Q: What surface does this nanobody cover on its target, a DUF982 domain-containing protein from Xanthobacteraceae?

A: It covers a strand, a neighboring helix and nearby loops, where hydrophobic side chains lie among charged ones. A model predicts every structure and effect on binding here; nothing is measured.

Q: These are the sequences, each numbered sequentially, without antibody numbering.

Target: MKSIDISRHTDFRPQPVQIRVGSEDIEVRSLNCAIDLIRSLRHDRLGNYAEMLLVQLEAAREPEQQAKAWTAFRTWSTACGLDAQIARAA

Starting nanobody: QVQLVESGGGSVQPGESLRLSCQASGRLSDFFLMAWYRQAPGKQRELVARIVGRSNIKYGDSAWGRFTISRDNTRNTVYLQMTSLNVEDTAVYYCNGKTADIYIPFRTEDYWGRGTQVTVSS

A model of the two together, with the target as the first chain:
């Protein structure tokens, strides 16, 4: 079977999430970047939440699943105090 | 304990290329951010390039269009490919890695290599 995958032109493109980790401002624009960021953080003490989020992000294939996973990522980032806009509002 | 060790520095003529490497003694994937900084004599340390994850990249103004950062977690190495070098690129180049623990409070740590000298002279 040979089919050309045109789905790349319809890739999920959510509203970017603005993240602040320490002194670094990071813009996360895709599910893959979100997955990479979470996997690179040391979260032993919050592992179940982060692990459940990773499962949801990695399993999201359909647009509605992807939108829900993105909302979960944003919620997680706010809960962890990583929302750059909140940090700057002071 | 993780150590970062730079290599690949040296003396070159203007217009030439160099590739810097930064090898981590621990798992490179434990760093959410890897970066190259540089410091010329009498100047403040400045960002050259930063990568978050595998593909979220930011370049400093000095690296514009000439330098490329990349990260290979299987080799535990971060690279800086430098092209079209000029005398103003002469500096000590430092590898930087940042870790983050998701605790209450949230905590980050910085790790720095000892640096590698790059000299561009005609």
């Amino acid at each position: 079977m040979k089919s050309i995958d045109i789905s790349r032109h319809t890739d999920f493109r959510p509203q970017p999430v603005q993240i602040r980790v320490g002194s670094e401002d990071i813009e996360v624009r895709s599910l893959n970047c979100a997955i990479d960021l979470i996997r690179s953080l040391r979260h032993d003490r919050l592992g179940n939440y982060a692990e459940m989020l990773l499962v949801q992000l990695e399993a999201a294939r359909e647009p509605e699943q992807q939108a829900k996973a993105w909302t979960a990522f944003r919620t997680w980032s706010t809960a962890c105090g990583l929302d750059a806009q909140i940090a700057r509002a002071a | 304990q993780v150590q970062l060790v730079e290599s690949g520095g040296g003396s070159v003529q203007p217009g030439e290329s160099l590739r810097l490497s930064c090898q981590a003694s621990g798992r490179l994937s434990d760093f959410f951010l890897m970066a190259w900084y540089r410091q010329a004599p009498g100047k403040q340390r400045e960002l050259v390039a930063r990568i978050v994850g595998r593909s979220n990249i930011k370049y400093g103004d000095s690296a514009w269009g000439r330098f490329t950062i990349s990260r290979d977690n299987t080799r535990n190495t971060v690279y800086l490919q430098m092209t079209s070098l000029n005398v103003e690129d002469t500096a000590v180049y430092y590898c930087n890695g940042k870790t983050a623990d998701i605790y209450i409070p949230f905590r980050t740590e910085d790790y720095w290599g000892r640096g590698t000298q790059v000299t561009v002279s005609s």

The first variant is I57Y/K58L, in the nanobody's CDR2. What happens?

A: Neither old residue has a steady target contact. The variant is more likely to bind, by the model, and becomes the parent, the design carried forward. Y57 forms a backbone hydrogen bond with target I4 and rests against I6, while L58 meets M1 and S3. CDR2 appears to pair with the target's N-terminal strand.

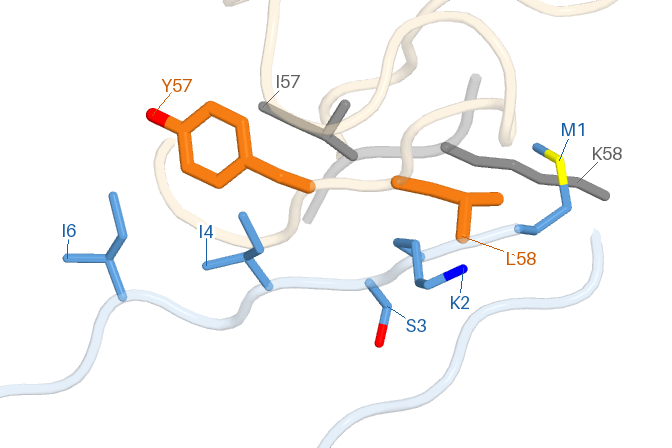
I57Y/K58L beside target M1, K2, S3, I4 and I6, with old side chains gray, new ones orange and target residues blue. Only one of the repeated predictions is pictured each time, with dashes for its possible hydrogen bonds; the text follows the consensus of the predictions, so the two can differ.

Q: What about Y57F/Y59K?

A: Y57 holds target I4 and I6; Y59 bonds to the K2 backbone and touches I4. The model finds this variant less likely to bind. Neither replacement keeps a steady contact, suggesting that the strand pairing loosens.

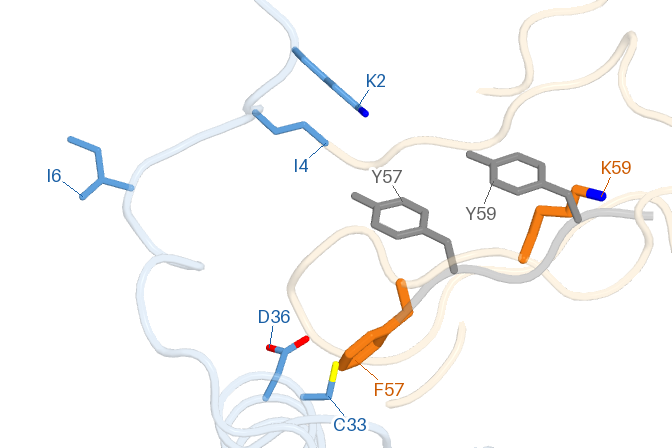
Y57F/Y59K near target K2, I4 and I6.

Q: And F32P/K98L, in CDR1 and CDR3?

A: F32 sits against target V21, I26, S40 and L41, and K98 forms a salt bridge with E24. Binding is far less likely, by the model, which cannot place the nanobody reliably. Losing the aromatic ring, the charge pair or both could be responsible.

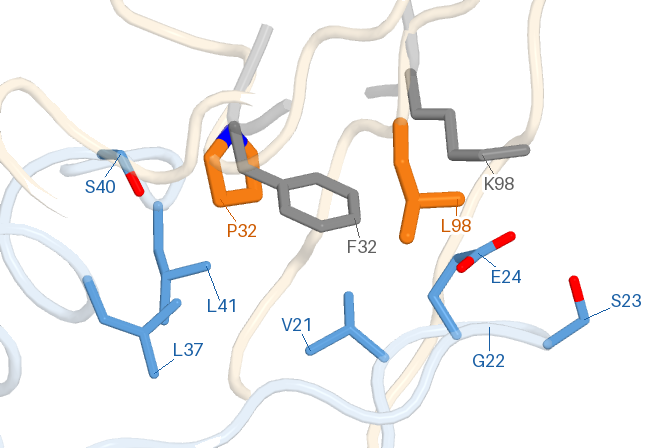
F32P/K98L with target V21, E24, S40 and L41.

Q: How does G53D/S55G fare?

A: G53 grazes target D36 and S40. S55 hydrogen-bonds to D36 and the I6 backbone. The model rates the variant far less likely to bind. D53 presses a negative charge against D36, probably causing repulsion, while G55 keeps only the backbone bond.

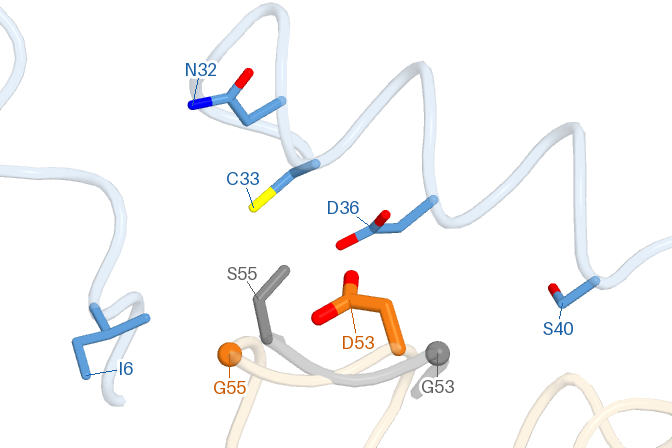
G53D/S55G near target I6, D36 and S40.

Q: What follows from N56Y/I102L?

A: N56 bonds to the target's E27 backbone, and I102 touches R45. This one is far less likely to bind, by the model, and has no dependable pose. Tyrosine may be too bulky for asparagine's place, though the swaps cannot be separated.

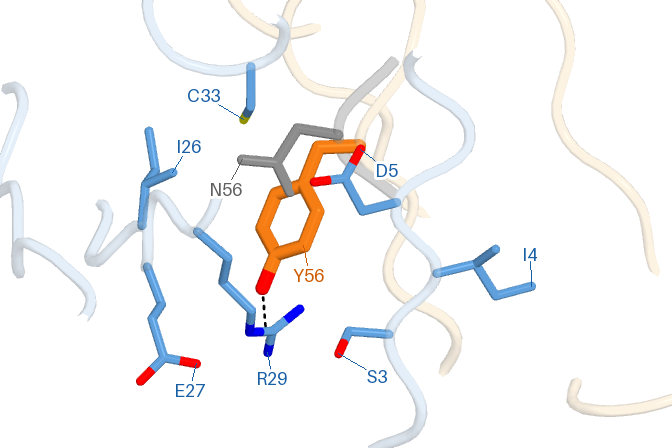
N56Y among target I4, I26, E27 and C33.

Q: And R54V/Y57F?

A: R54 has a salt bridge to target D36, and Y57 lies along I4 and I6. The variant is about as likely to bind, by the model, so the parent stays. V54 reaches D36 through its backbone, and F57 preserves the strand contacts. Both the salt bridge and the tyrosine hydroxyl seem dispensable, which casts suspicion on Y59K in the earlier pair.

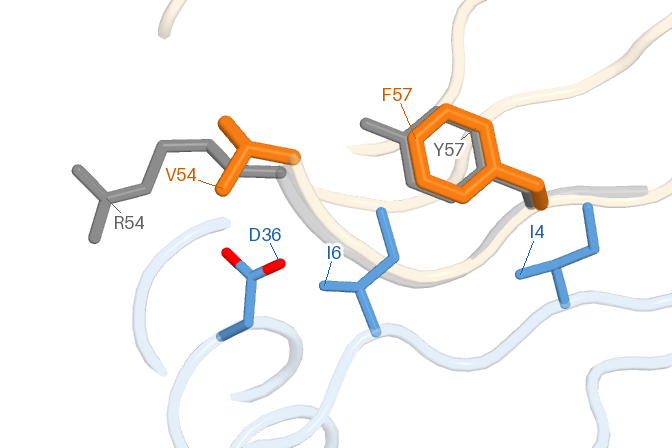
R54V/Y57F beside target I4, I6 and D36.

Q: What does R54K/A100S do?

A: R54 pairs with target D36, while A100 only brushes V21, L41 and R42. By the model, the variant is more likely to bind, and it becomes the parent. K54 bonds to D36 through its backbone, and S100 hydrogen-bonds to the R42 backbone. Nanobody N56 also gains contact with target C33. Serine's hydroxyl may help secure CDR3, but neither swap is tested alone.

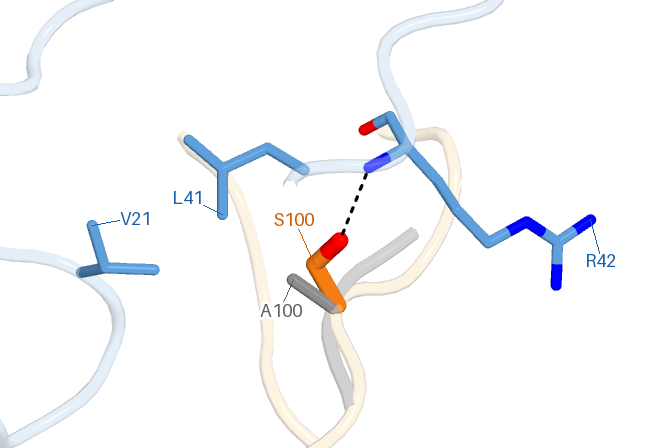
A100S near target V21, L41 and R42.

Q: What of F32R/N56D/P105I?

A: F32 covers target V21, S40 and L41, N56 meets E27 and C33, and P105 skims C80 and G81. The model judges binding far less likely and settles on no trustworthy pose. Arginine on a hydrophobic patch and aspartate near acidic residues are both plausible liabilities.

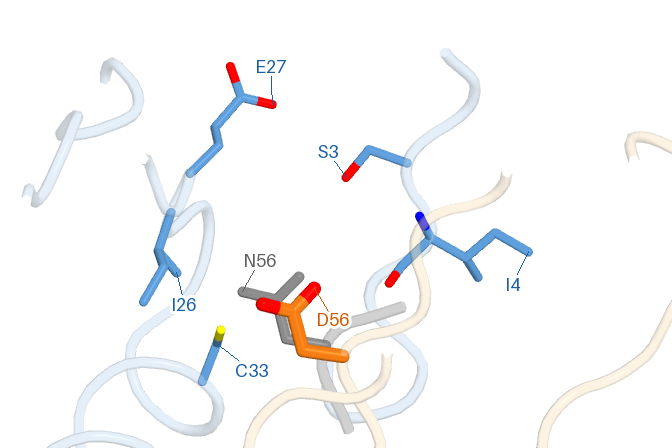
N56D laid onto the parent's pose, near target I26, E27 and C33.

Q: And Y57E/S100I?

A: Y57 contacts target I4 and I6, and S100 bonds to the R42 backbone. The result is less likely to bind, by the model. E57 keeps the I4 backbone bond but leaves I6, and I100 trades the R42 bond for contact with L41. Nanobody S55 also loses its backbone bond to I6, so both loops may be held less well.

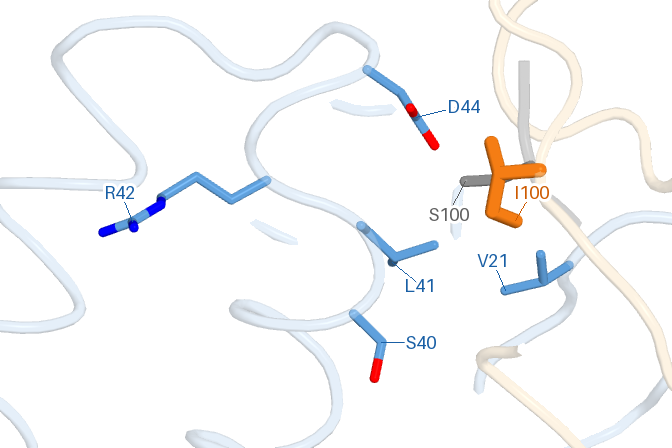
S100I beside target V21, L41 and R42.

Q: How does T99I/D101S/Y103G turn out?

A: In this parent, T99 has no steady contact, D101 hardly reaches target R42, and Y103 leans on R45. The model makes the variant more likely to bind, and it takes over as parent. I99 lies against R42, S101 remains marginal and G103 lets go of R45. Nanobody S100 and I102 gain backbone bonds with R42, and I102 meets L41. CDR3 seems to settle better along this loop, perhaps helped by glycine's flexibility.

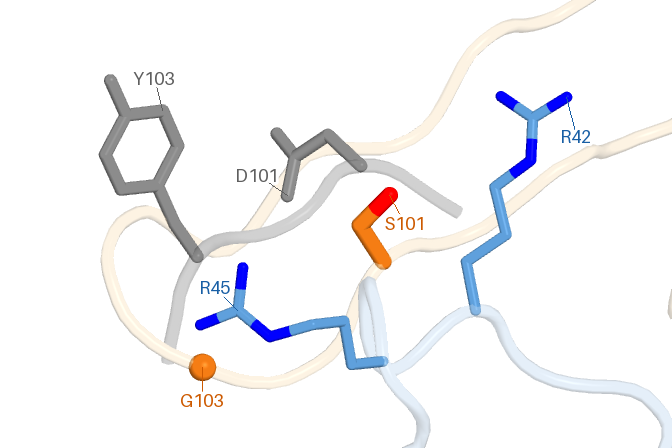
D101S/Y103G near target R42 and R45.

Q: What about L58S/S101D/F106G?

A: L58 rests on target M1 and S3, S101 grazes R42, and F106 covers V21 and G22. Binding becomes less likely, by the model. S58 still touches M1 and hydrogen-bonds to S3, but G106 loses its contacts. D101 gains a salt bridge to R42 yet sits near the like-charged D44, and nanobody D30 loses its own bridge to R42. The new charge pair apparently fails to offset these costs.

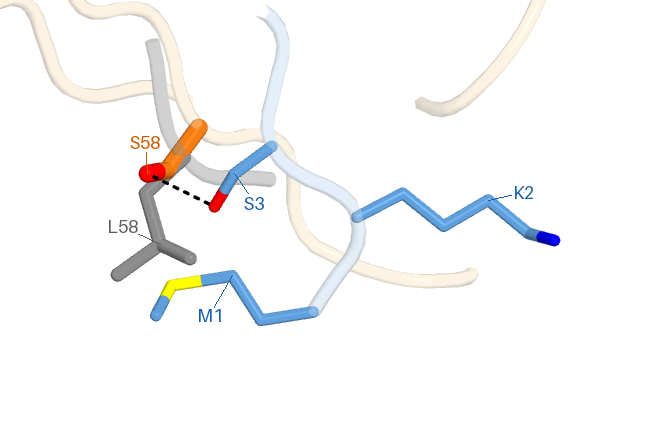
L58S beside target M1, K2 and S3.

Q: And Y57W/Y59V?

A: The tyrosines bond to the target backbone at I4 and K2, and together cover I4 and I6. The model calls this variant less likely to bind. Both positions disengage, and nanobody S55 loses I6 and S7. Backbone pairing seems to depend on suitable side chains.

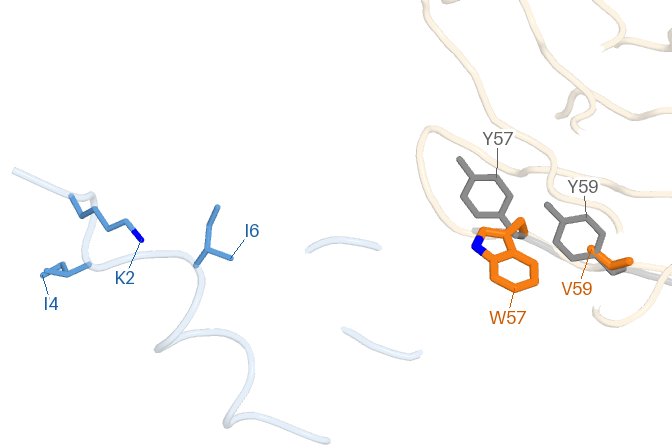
Y57W/Y59V with target K2, I4 and I6.

Q: What happens with Y59I/K98N/S100F?

A: Y59 holds target K2 and I4, K98 pairs with E24, and S100 bonds to R42. The variant is far less likely to bind, by the model, and its placement is uncertain. Separate footholds change together, so none can take the blame alone.

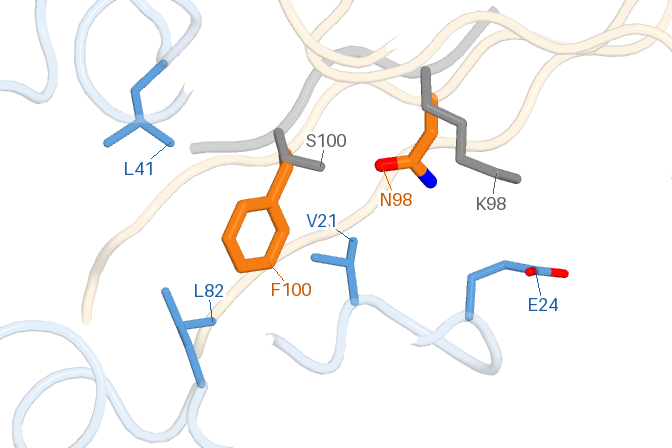
K98N/S100F near target V21, E24, L41 and L82.

Q: And R50T/N56T?

A: R50 forms a salt bridge with target E24 and bonds to the D25 backbone; N56 meets E27 and C33. By the model, binding is far less likely, and no reliable pose emerges. Threonine lacks arginine's charge and probably cannot reproduce either residue's reach.

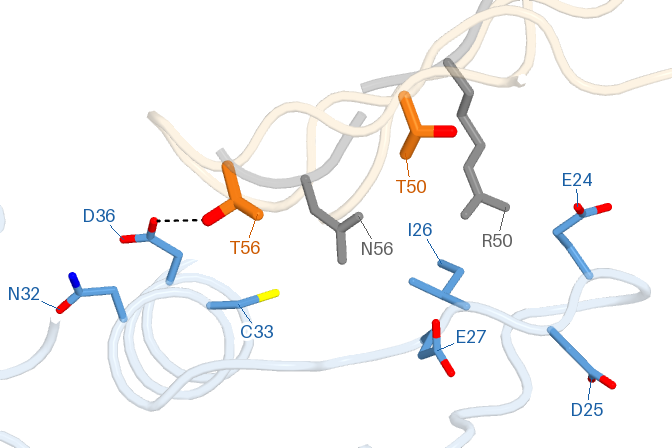
R50T/N56T beside target E24, D25, E27 and C33.

Q: What comes of N56F/Y59G?

A: N56 engages target E27 and C33, and Y59 engages K2 and I4. The model finds the variant far less likely to bind. The pose shifts: F56 contacts I26, V28, C33 and D36 without the E27 bond, and G59 loses the strand. The added hydrophobic contact may come at the cost of displacing CDR2.

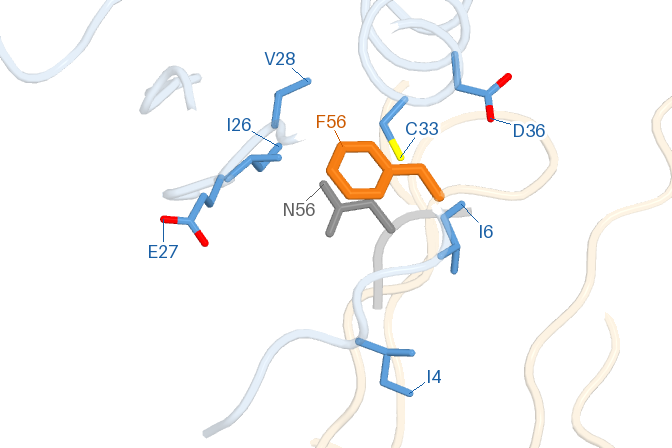
N56F among target I26, E27, V28, C33 and D36.

Q: How does Y57W/I99L/F106Y do?

A: Y57 lies on target I4 and I6, I99 on R42, and F106 on V21 and G22. This variant is far less likely to bind, by the model. W57 keeps the strand contacts, L99 scarcely reaches R42, and Y106 moves to L41, H43, C80 and L82, hydrogen-bonding to H43 and N48. Nanobody D30, K54 and S55 lose bonds to R42, D36 and I6, respectively. The relocated ring may unsettle the interface, though the contacts do not fully explain so large a drop.

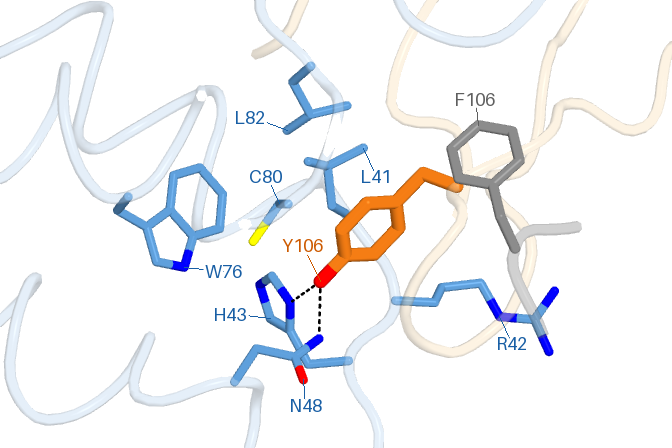
F106Y near target L41, H43, N48, C80 and L82.

Q: Which design comes out best?

A: The one combining R54K/I57Y/K58L/T99I/A100S/D101S/Y103G. By the model, it is far more likely to bind than the start, and its interface is predicted with confidence.

Final nanobody: QVQLVESGGGSVQPGESLRLSCQASGRLSDFFLMAWYRQAPGKQRELVARIVGKSNYLYGDSAWGRFTISRDNTRNTVYLQMTSLNVEDTAVYYCNGKISSIGIPFRTEDYWGRGTQVTVSS

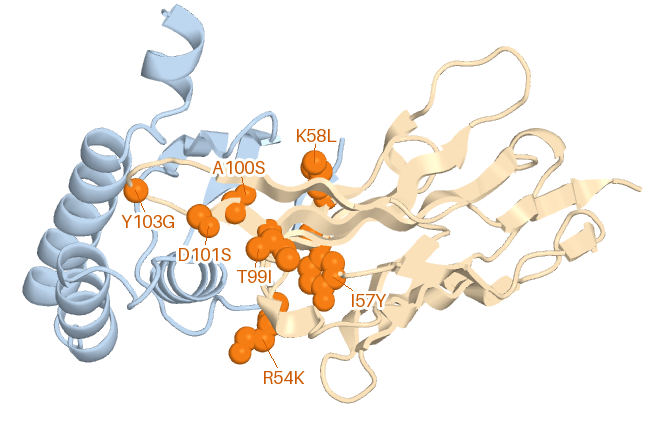
The final complex, with the target pale blue, the nanobody pale orange and side chains that differ from the start as orange spheres.

Q: What does this target want from a binder?

A: The predictions favor a CDR2 that pairs with the target's N-terminal strand, with tyrosine or phenylalanine at 57, leucine at 58 and tyrosine at 59. They favor small polar S55 and N56 beside the target's I6, D36 and E27, and positive R50 and K98 facing E24. Hydrophobic F32, I102 and F106 cover the target's surface around V21 and L41. Target R42 is held by backbone bonds from S100 and I102, contact with I99, and salt bridges from D30 and E109.

The predictions disfavor negative charge at nanobody position 53, bulky residues at 100, and replacing F32, R50, N56, Y59, K98 or F106, although each of these is tested only alongside other swaps. An extra salt bridge or larger ring seems a poor trade when it costs the backbone bonds along the target's strand and loop.